Fitting a nanobody to a Photorhabdus deacetylase

This site on 2'-N-acetylparomamine deacetylase from Photorhabdus mixes aromatic and aliphatic side chains with polar groups, spread over helices and loops. A nanobody has to cover the greasy parts without stripping water from polar groups it cannot partner. All the structures and binding effects described here are inferred by computation, not observed in an experiment.

The target sequence is: MHLFLSPHLDDAALSAGGLIHKLVSENQQVVVLTFFTEYDENLTSHYLRSESNDNMNSFIKLYSKRANEDIAFCNKLSAIPIHGKILDCIYRIDQYGEPMYNNSAGIYSGLAHKSDYASDMAQDLIDKILLNYQPDYIYAPLGIGRHVDHIIINNLVHNIKGSHKLKILLYEDFPYVLGEYPIVNPDSLENALLRNNKFDMRAILVDIDLKEKMQNILFYDSQLEPLFGNESNLLISLEKYHRSINEIKVQERFWLIQ

The starting nanobody, numbered sequentially rather than by an antibody scheme, is: QVQLQESGGGLVQAGGSLRLSCAASGSKWIPDYMGWYRQAPGKEREQVAGINILGKTNYADSVKGRFTISRDNDTVYLQMNSLKPEDTAVYYCAARFYFGGGGPYKFTYWGQGTQVTVSS

The two are predicted to dock like this:
């Protein structure tokens, strides 16, 4: 059984959608656990509102659709979706009613707010899932991009206690791995590997079908415009990334913790 | 609602100085980038200067060494020294927010503009 840890509703498909397709085609059981699935529309109504054709207002209102997109993706593949019901970082409020993260520098700092309860909630959730499921493989984000929610999930790897048969792999957070994101403070694969240097890791390359990966990403229709603008730009970004791994074969790269 | 309030424009003689300011209000979210743009009669709007939330700046070549941009959270300033008649334009404040999971998802708010006139 293969367990994919996804910070948000799209991350597993974006970063590992090729492997997920391959595993299902090989009759392997796949579970996609997404942690930060919740929003609070009451809090967002006062953050960033515009009277014009503002993508922010559209983005906030589309969040309710994302859970169904993830379910549709998982159902197409006969994978099991689990939604963790933890608030996304932009909705997390401190004890004084102030947002914990109110700018891109904070969100992409790589450091969780000192009052952020999401780390403990994520730990409780993974502990319950591991009691109910006994995965042979766990896939977690490498943390490329330094998004606080990705870092929270990456940090869970340090606390996973499993059998000698359990394999833990880190996936390359797409599209952050392209090296152009986040705009405020771009990150790189090399820097993310350095932040994970406590682990002795080996690269694992998996041959994948790019067409199938792209079709799997397209289930997340609400995220296409905000992330890439359109399907043509998504394809260009995918081709750029996968060519950087291998010029001939289309592969996904994972980092096996030894 | 995000609103931009500009101040500091006016008439000045060549070689003089002006300080523009612009405050973004109506959101608890701090703008990721703030900047100044200008549009002279019969010309396209051009970027003058910008500053991100980490304090990194950029300037148009035509103003380097004469103009200085700075910010204090959601307020941006443009110190304009050694003004030339060619600097005559309507100056617009802009605030840009980057939002979402790290893609190019962004949006921009504009002020109404303030007239700067440099007499010879």
């Amino acid at each position: 059984m293969h367990l994919f840890l996804s910070p948000h509703l799209d991350d597993a498909a974006l970063s590992a959608g090729g492997l997920i397709h391959k595993l299902v085609s090989e009759n392997q059981q796949v579970v996609v656990l997404t942690f930060f699935t919740e929003y609070d529309e009451n809090l967002t109504s006062h953050y960033l509102r515009s009277e014009s054709n503002d993508n922010m207002n559209s983005f906030i209102k589309l969040y309710s659709k994302r859970a169904n997109e993830d379910i549709a993706f998982c159902n197409k593949l006969s994978a099991i979706p689990i939604h963790g019901k933890i608030l996304d970082c932009i909705y997390r409020i401190d004890q004084y009613g102030e947002p914990m993260y109110n700018n891109s520098a904070g969100i992409y700092s790589g450091l969780a707010h000192k009052s952020d309860y999401a780390s403990d909630m994520a730990q409780d959730l993974i502990d319950k899932i591991l009691l109910n499921y006994q995965p042979d493989y766990i896939y977690a984000p490498l943390g490329i991009g330094r998004h606080v929610d990705h870092i929270i999930i990456n940090n869970l790897v340090h606390n996973i206690k499993g059998s000698h048969k359990l394999k833990i792999l880190l996936y390359e957070d797409f599209p952050y791995v392209l090296g152009e994101y986040p705009i405020v403070n771009p990150d790189s694969l090399e820097n993310a590997l350095l932040r994970n240097n406590k682990f002795d890791m080996r690269a694992i390359l998996v041959d994948i079908d790019l067409k199938e990966k792209m079709q799997n990403i397209l289930f997340y229709d609400s995220q296409l415009e905000p992330l890439f603008g359109n399907e043509s730009n998504l394809l260009i970004s995918l081709e750029k990334y996968h060519r950087s791994i291998n010029e001939i074969k289309v592969q996904e790269r994972f980092w096996l913790i030894q | 609602q995000v609103q931009l309030q500009e101040s500091g424009g006016g008439l000045v003689q060549a070689g003089g100085s002006l300080r523009l300011s612009c405050a973004a209000s109506g959101s608890k979210w701090i703008p990721d980038y703030m900047g100044w743009y200008r549009q002279a009669p019969g010309k396209e709007r051009e970027q003058v200067a910008g500053i991100n939330i980490l304090g990194k700046t950029n300037y148009a070549d035509s103003v380097k060494g004469r103009f200085t941009i700075s910010r204090d959270n959601d307020t941006v300033y443009l110190q304009m020294n050694s003004l030339k008649p060619e600097d005559t334009a309507v100056y617009y404040c802009a605030a840009r927010f980057y939002f979402g999971g790290g893609g190019p998802y962004k949006f921009t708010y504009w002020g109404q503009g303030t007239q700067v006139t440099v007499s010879s």

At the outset, CDR1 residue K28 forms a salt bridge with target E98, while binder W29, I30 and D32 engage the target stretch around N102 and S104. CDR2 residues I53 and L54 rest on target N103, A105 and V184, and CDR3 reaches target S50, M56, F59, Y108 and P226. Each step modifies the best design so far, the parent.

Step 1, Y109->Q in CDR3, leaves predicted affinity about the same. The tyrosine lies against target S50, whereas the glutamine only grazes target E51, so the ring seems to contribute little in this pose. The parent stays.

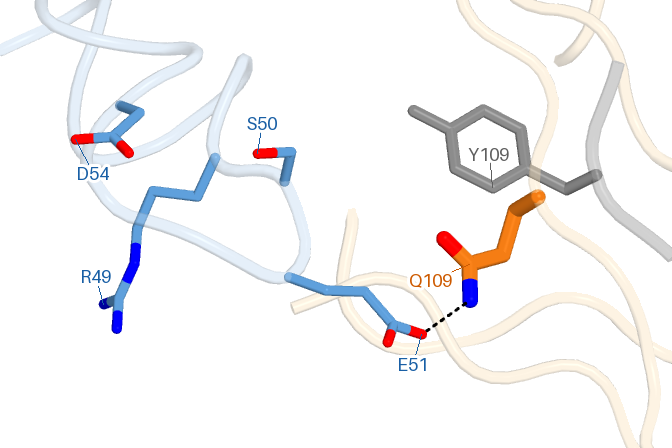
Y109->Q near target R49, S50, E51 and D54, with the old side chain gray, the new one orange and target residues blue. Each close-up shows one of several predicted models, with close polar atoms joined by dashes; the description keeps to bonds found in a majority of the models.

Step 2, F97->A in CDR3, is predicted to weaken binding greatly. Binder F97 has no steady target contact, yet the variant cannot be placed with confidence. Contacts do not explain this, though the ring may support the loop's shape. F97 is retained.

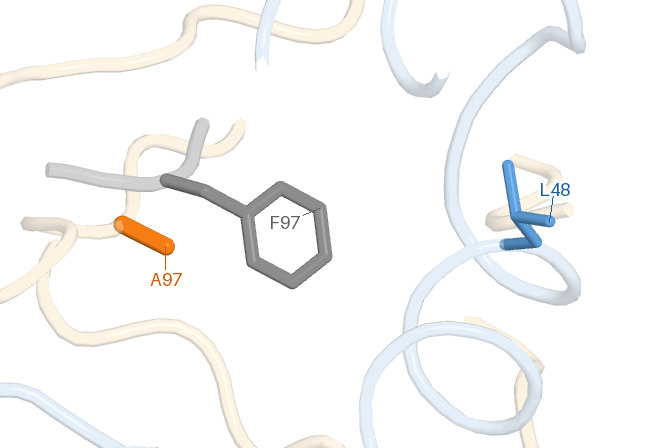
F97->A beside target L48.

Step 3 pairs D32->G with G101->R and is computed to be highly unfavorable. No reliable pose emerges. Glycine cannot make the hydrogen bonds from binder D32 to the backbone and side chain of target S104, and arginine may be too bulky where G101 skims target Y108 and Y176. Either could be responsible, and both are dropped.

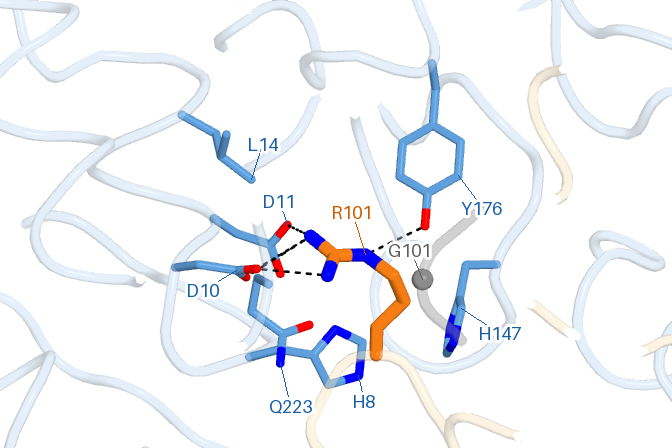
G101->R among target H8, D10, D11, H147 and Y176.

With N52->D, I53->L, Y98->K and G100->T in step 4, predicted affinity falls sharply. In the parent, I53 sits on target N103 and A105, the G100 backbone hydrogen-bonds to target Y108, and N52 and Y98 make only glancing contact. The variant's placement is uncertain, and the effects of new charges and altered shapes cannot be separated. None is kept.

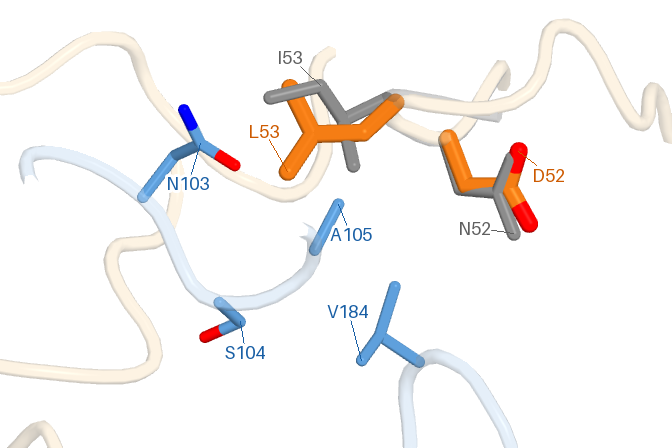
I53->L and N52->D, overlaid on the parent's pose, near target N103, S104, A105 and V184.

Step 5, W29->Y with G102->I, is predicted to strengthen binding. Binder W29 lies against target I90, N102, N103 and I107; the tyrosine meets target Y47, P99 and N102 and hydrogen-bonds to the I90 backbone. Where G102 only brushes target Y181, isoleucine covers target P175, Y176 and L227, a nonpolar patch suited to a hydrocarbon side chain. Either change may account for the gain, and the pair makes the new parent.

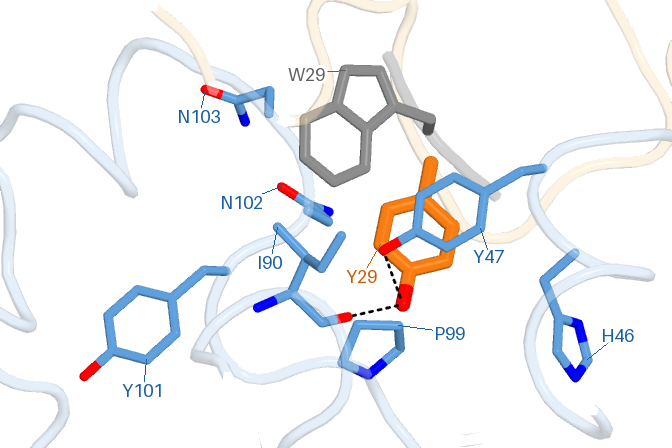
W29->Y among target Y47, I90, P99, N102 and N103.

Step 6 brings I102->F, P104->L, Y105->V and F107->N into CDR3, and predicted affinity rises. The pose shifts. F102 keeps the isoleucine's partners and adds target Y181, while position 104 moves from target I183 to P226, L227 and F228. V105 retains target P226 and adds E225, and position 107 trades target N55, M56 and F59 for L48. Binder G101 and Y109 also gain hydrogen bonds to the target backbone. Broader hydrophobic burial is a plausible cause, though no single change is isolated. All four carry forward.

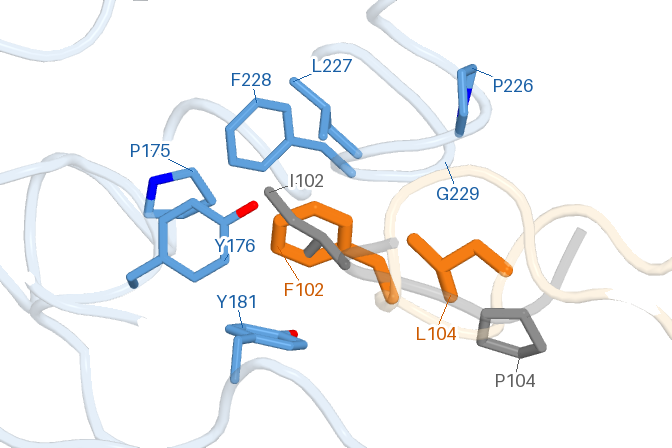
I102->F and P104->L with target P175, Y176, Y181, P226, L227 and F228.

Step 7, I30->T in CDR1, is computed to be unfavorable. The main-chain hydrogen bond with target N102 survives, but packing against that residue is lost, as are hydrogen bonds from binder S27 and Y109. The smaller, more polar threonine probably covers target N102 less well, and I30 stays.

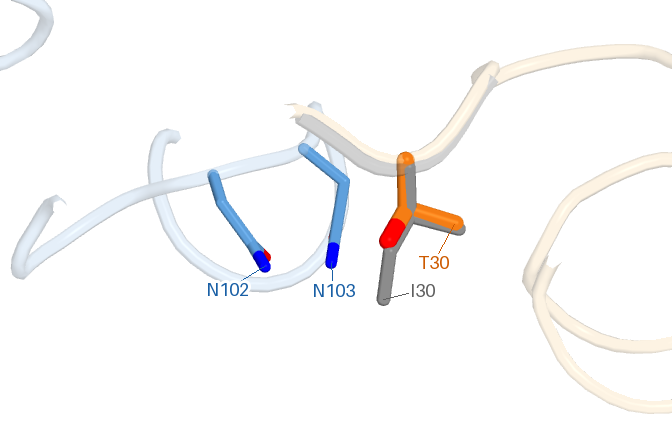
I30->T next to target N102 and N103.

In step 8, Y29->S and G101->N are predicted to weaken binding severely. The variant has no dependable pose. Serine lacks the ring that lies on target H46, Y47, P99 and N102, and is probably too short to reach the I90 backbone. Asparagine might also disturb the backbone hydrogen bonds of G101 with target Y108 and I183. The parent is unchanged.

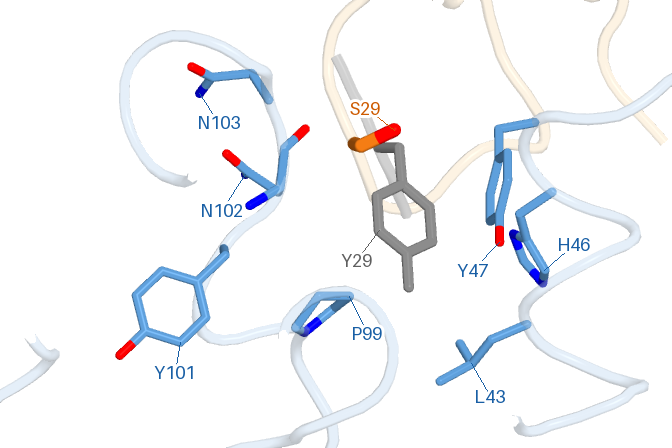
Y29->S, overlaid on the parent's pose, with target L43, H46, Y47, P99 and N102.

Step 9, F99->L in CDR3, is computed to be roughly neutral. Leucine keeps the ring's contacts with target Y47 and I90 and adds N103 and I107, suggesting that an aliphatic side chain can serve here too. With no clear gain, F99 remains.

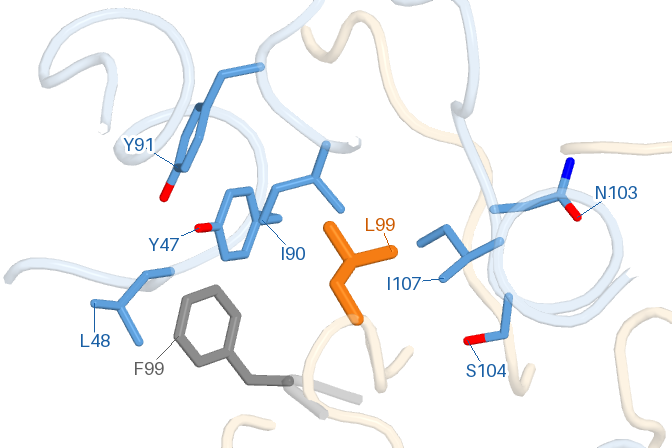
F99->L among target Y47, I90, N103 and I107.

Step 10 combines G101->N, G103->D, L104->I and N107->I, and predicted affinity falls steeply. In a shifted pose, position 101 exchanges its hydrogen bonds with target Y108 and I183 for ones with H8 and D10. D103 engages target Y108 and P182 through V184, where glycine made little contact. Position 104 swaps target F228 for Y181, and position 107 returns from target L48 to N55 and M56. Binder F99 meanwhile leaves target Y47 and I90. The new contacts apparently do not repay the rearrangement, and the set is discarded.

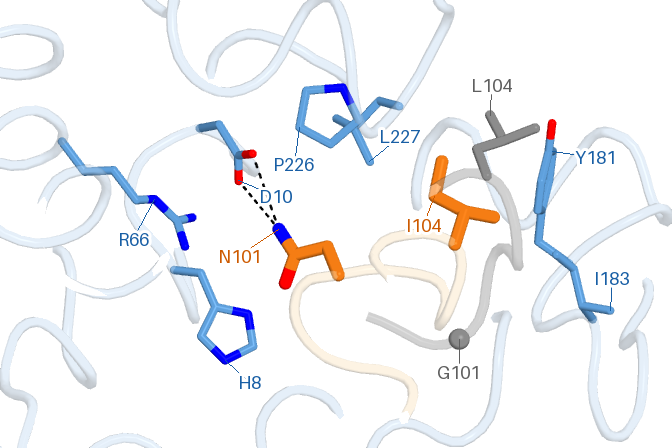
G101->N and L104->I, with the parent overlaid on the new pose, near target H8, D10, Y181, P226 and L227.

Step 11, with I53->H, F97->M, Y98->L and Y109->E, is computed to be strongly unfavorable. The parent uses I53 against target N103 and A105, Y98 against target I183, and Y109 against target R49. The variant cannot be positioned reliably. Losing the F97 ring echoes step 2, but any of the changes could contribute, and none is adopted.

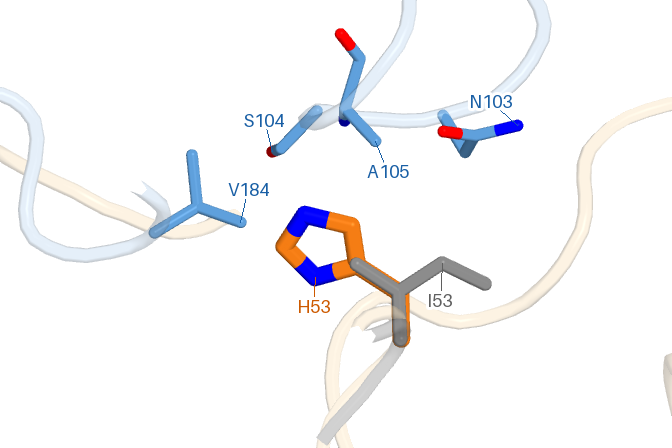
I53->H, overlaid on the parent's pose, beside target N103, S104, A105 and V184.

In step 12, G101->N, L104->F and V105->L are computed to be favorable. F104 extends the leucine's coverage of target P226, L227 and F228 to G229, and L105 adds target F59 to E225 and P226. N101 gives up the glycine's backbone hydrogen bonds and touches the target only lightly. The larger ring at 104 is a tempting explanation, but it is not tested alone. This variant becomes the parent.

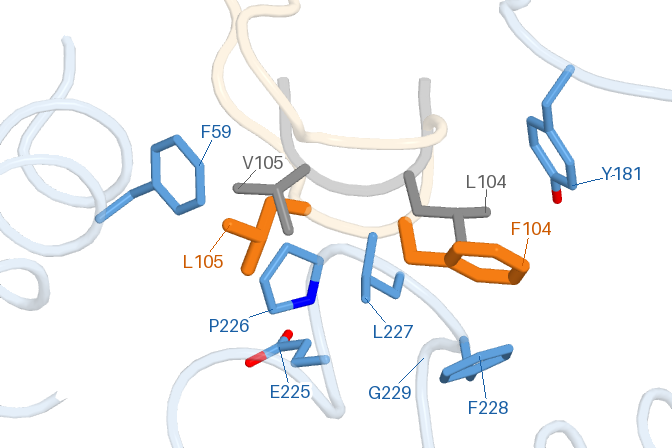
L104->F and V105->L with target F59 and E225 through G229.

Step 13 makes Y29->F, I53->V and F102->G, which together are predicted to weaken binding by a wide margin. The pose moves. Without its hydroxyl, position 29 loses the hydrogen bond to target I90. G102 gives up the packing on target P175, Y176, Y181 and L227, along with a backbone hydrogen bond to P226. V53 keeps the isoleucine's partners, so the other two changes look the likelier causes. The parent stands.

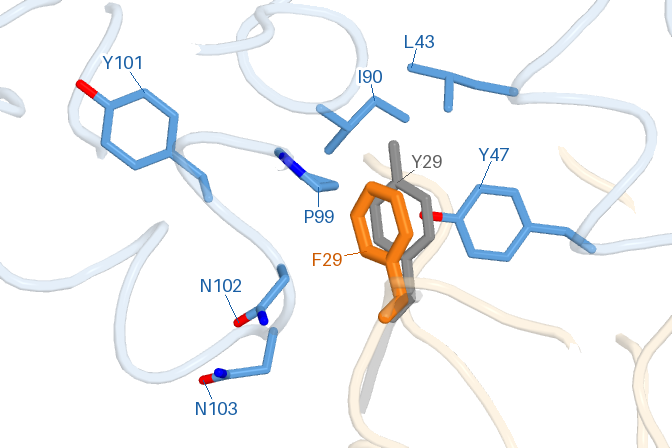
Y29->F among target L43, Y47, I90, P99 and N102.

On reverting L105->V in step 14, predicted affinity rises. Valine lets go of target F59 but holds E225 and P226, while binder S27 and K28 move from target Y47 to H46. The smaller side chain may let the whole nanobody settle better, which also suggests that the gain in step 12 comes from its other changes. Valine is kept.

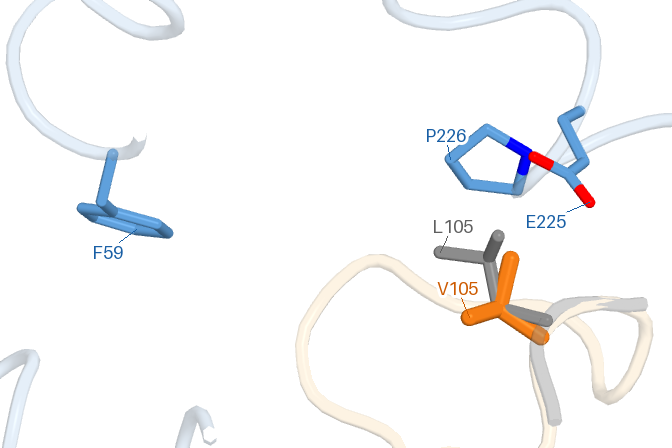
L105->V near target F59, E225 and P226.

Step 15, F99->W, is predicted to weaken binding. Phenylalanine nestles among target Y47, I90, N103 and I107, whereas tryptophan lies on target F59 instead, and binder F102 and T108 lose backbone hydrogen bonds. Since leucine is tolerated in an earlier parent, the indole is probably too large for this niche. The change is rejected.

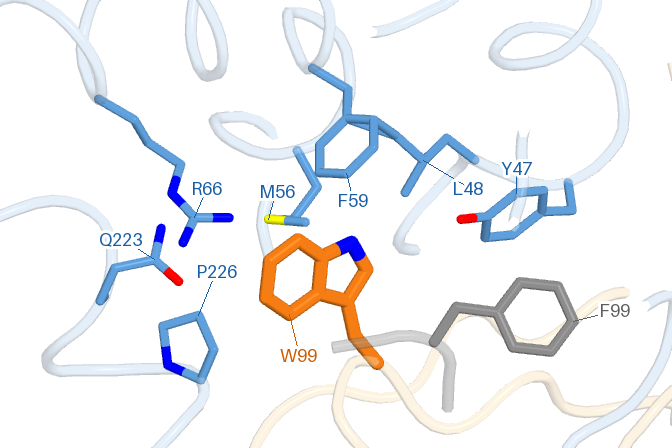
F99->W with target Y47, L48, M56, F59 and P226.

The best design comes from step 14 and is predicted to bind far better than the start. It carries W29->Y, G101->N, G102->F, P104->F, Y105->V and F107->N, and its interface is modelled with confidence.

Its sequence is: QVQLQESGGGLVQAGGSLRLSCAASGSKYIPDYMGWYRQAPGKEREQVAGINILGKTNYADSVKGRFTISRDNDTVYLQMNSLKPEDTAVYYCAARFYFGNFGFVKNTYWGQGTQVTVSS

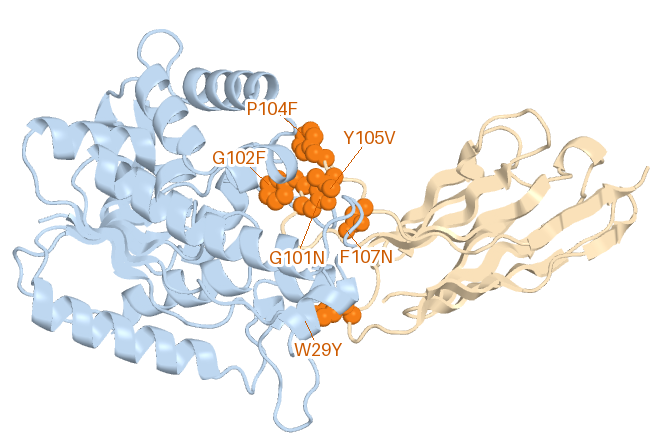
The whole final complex, with the target pale blue, the binder pale orange and side chains that differ from the start as orange spheres.

For this target, the predictions favor a CDR1 that combines packing with polar pairing: tyrosine at 29 reaching the target I90 backbone, isoleucine at 30 covering target N102, and the retained K28 and D32 meeting target E98 and S104. In CDR3 they favor phenylalanine or leucine at 99 against target Y47 and I90, large hydrophobic side chains at 102 and 104 over the target surface around Y176 and L227, compact valine at 105, and a preserved ring at 97. The preferences at 29, 32, 102 and 104 rest on combined changes, and K28 is never varied. The predictions argue against alanine at 97, threonine at 30, tryptophan at 99 and leucine at 105, and against combinations that strip the hydroxyl from 29 or the side chain from 32 or 102.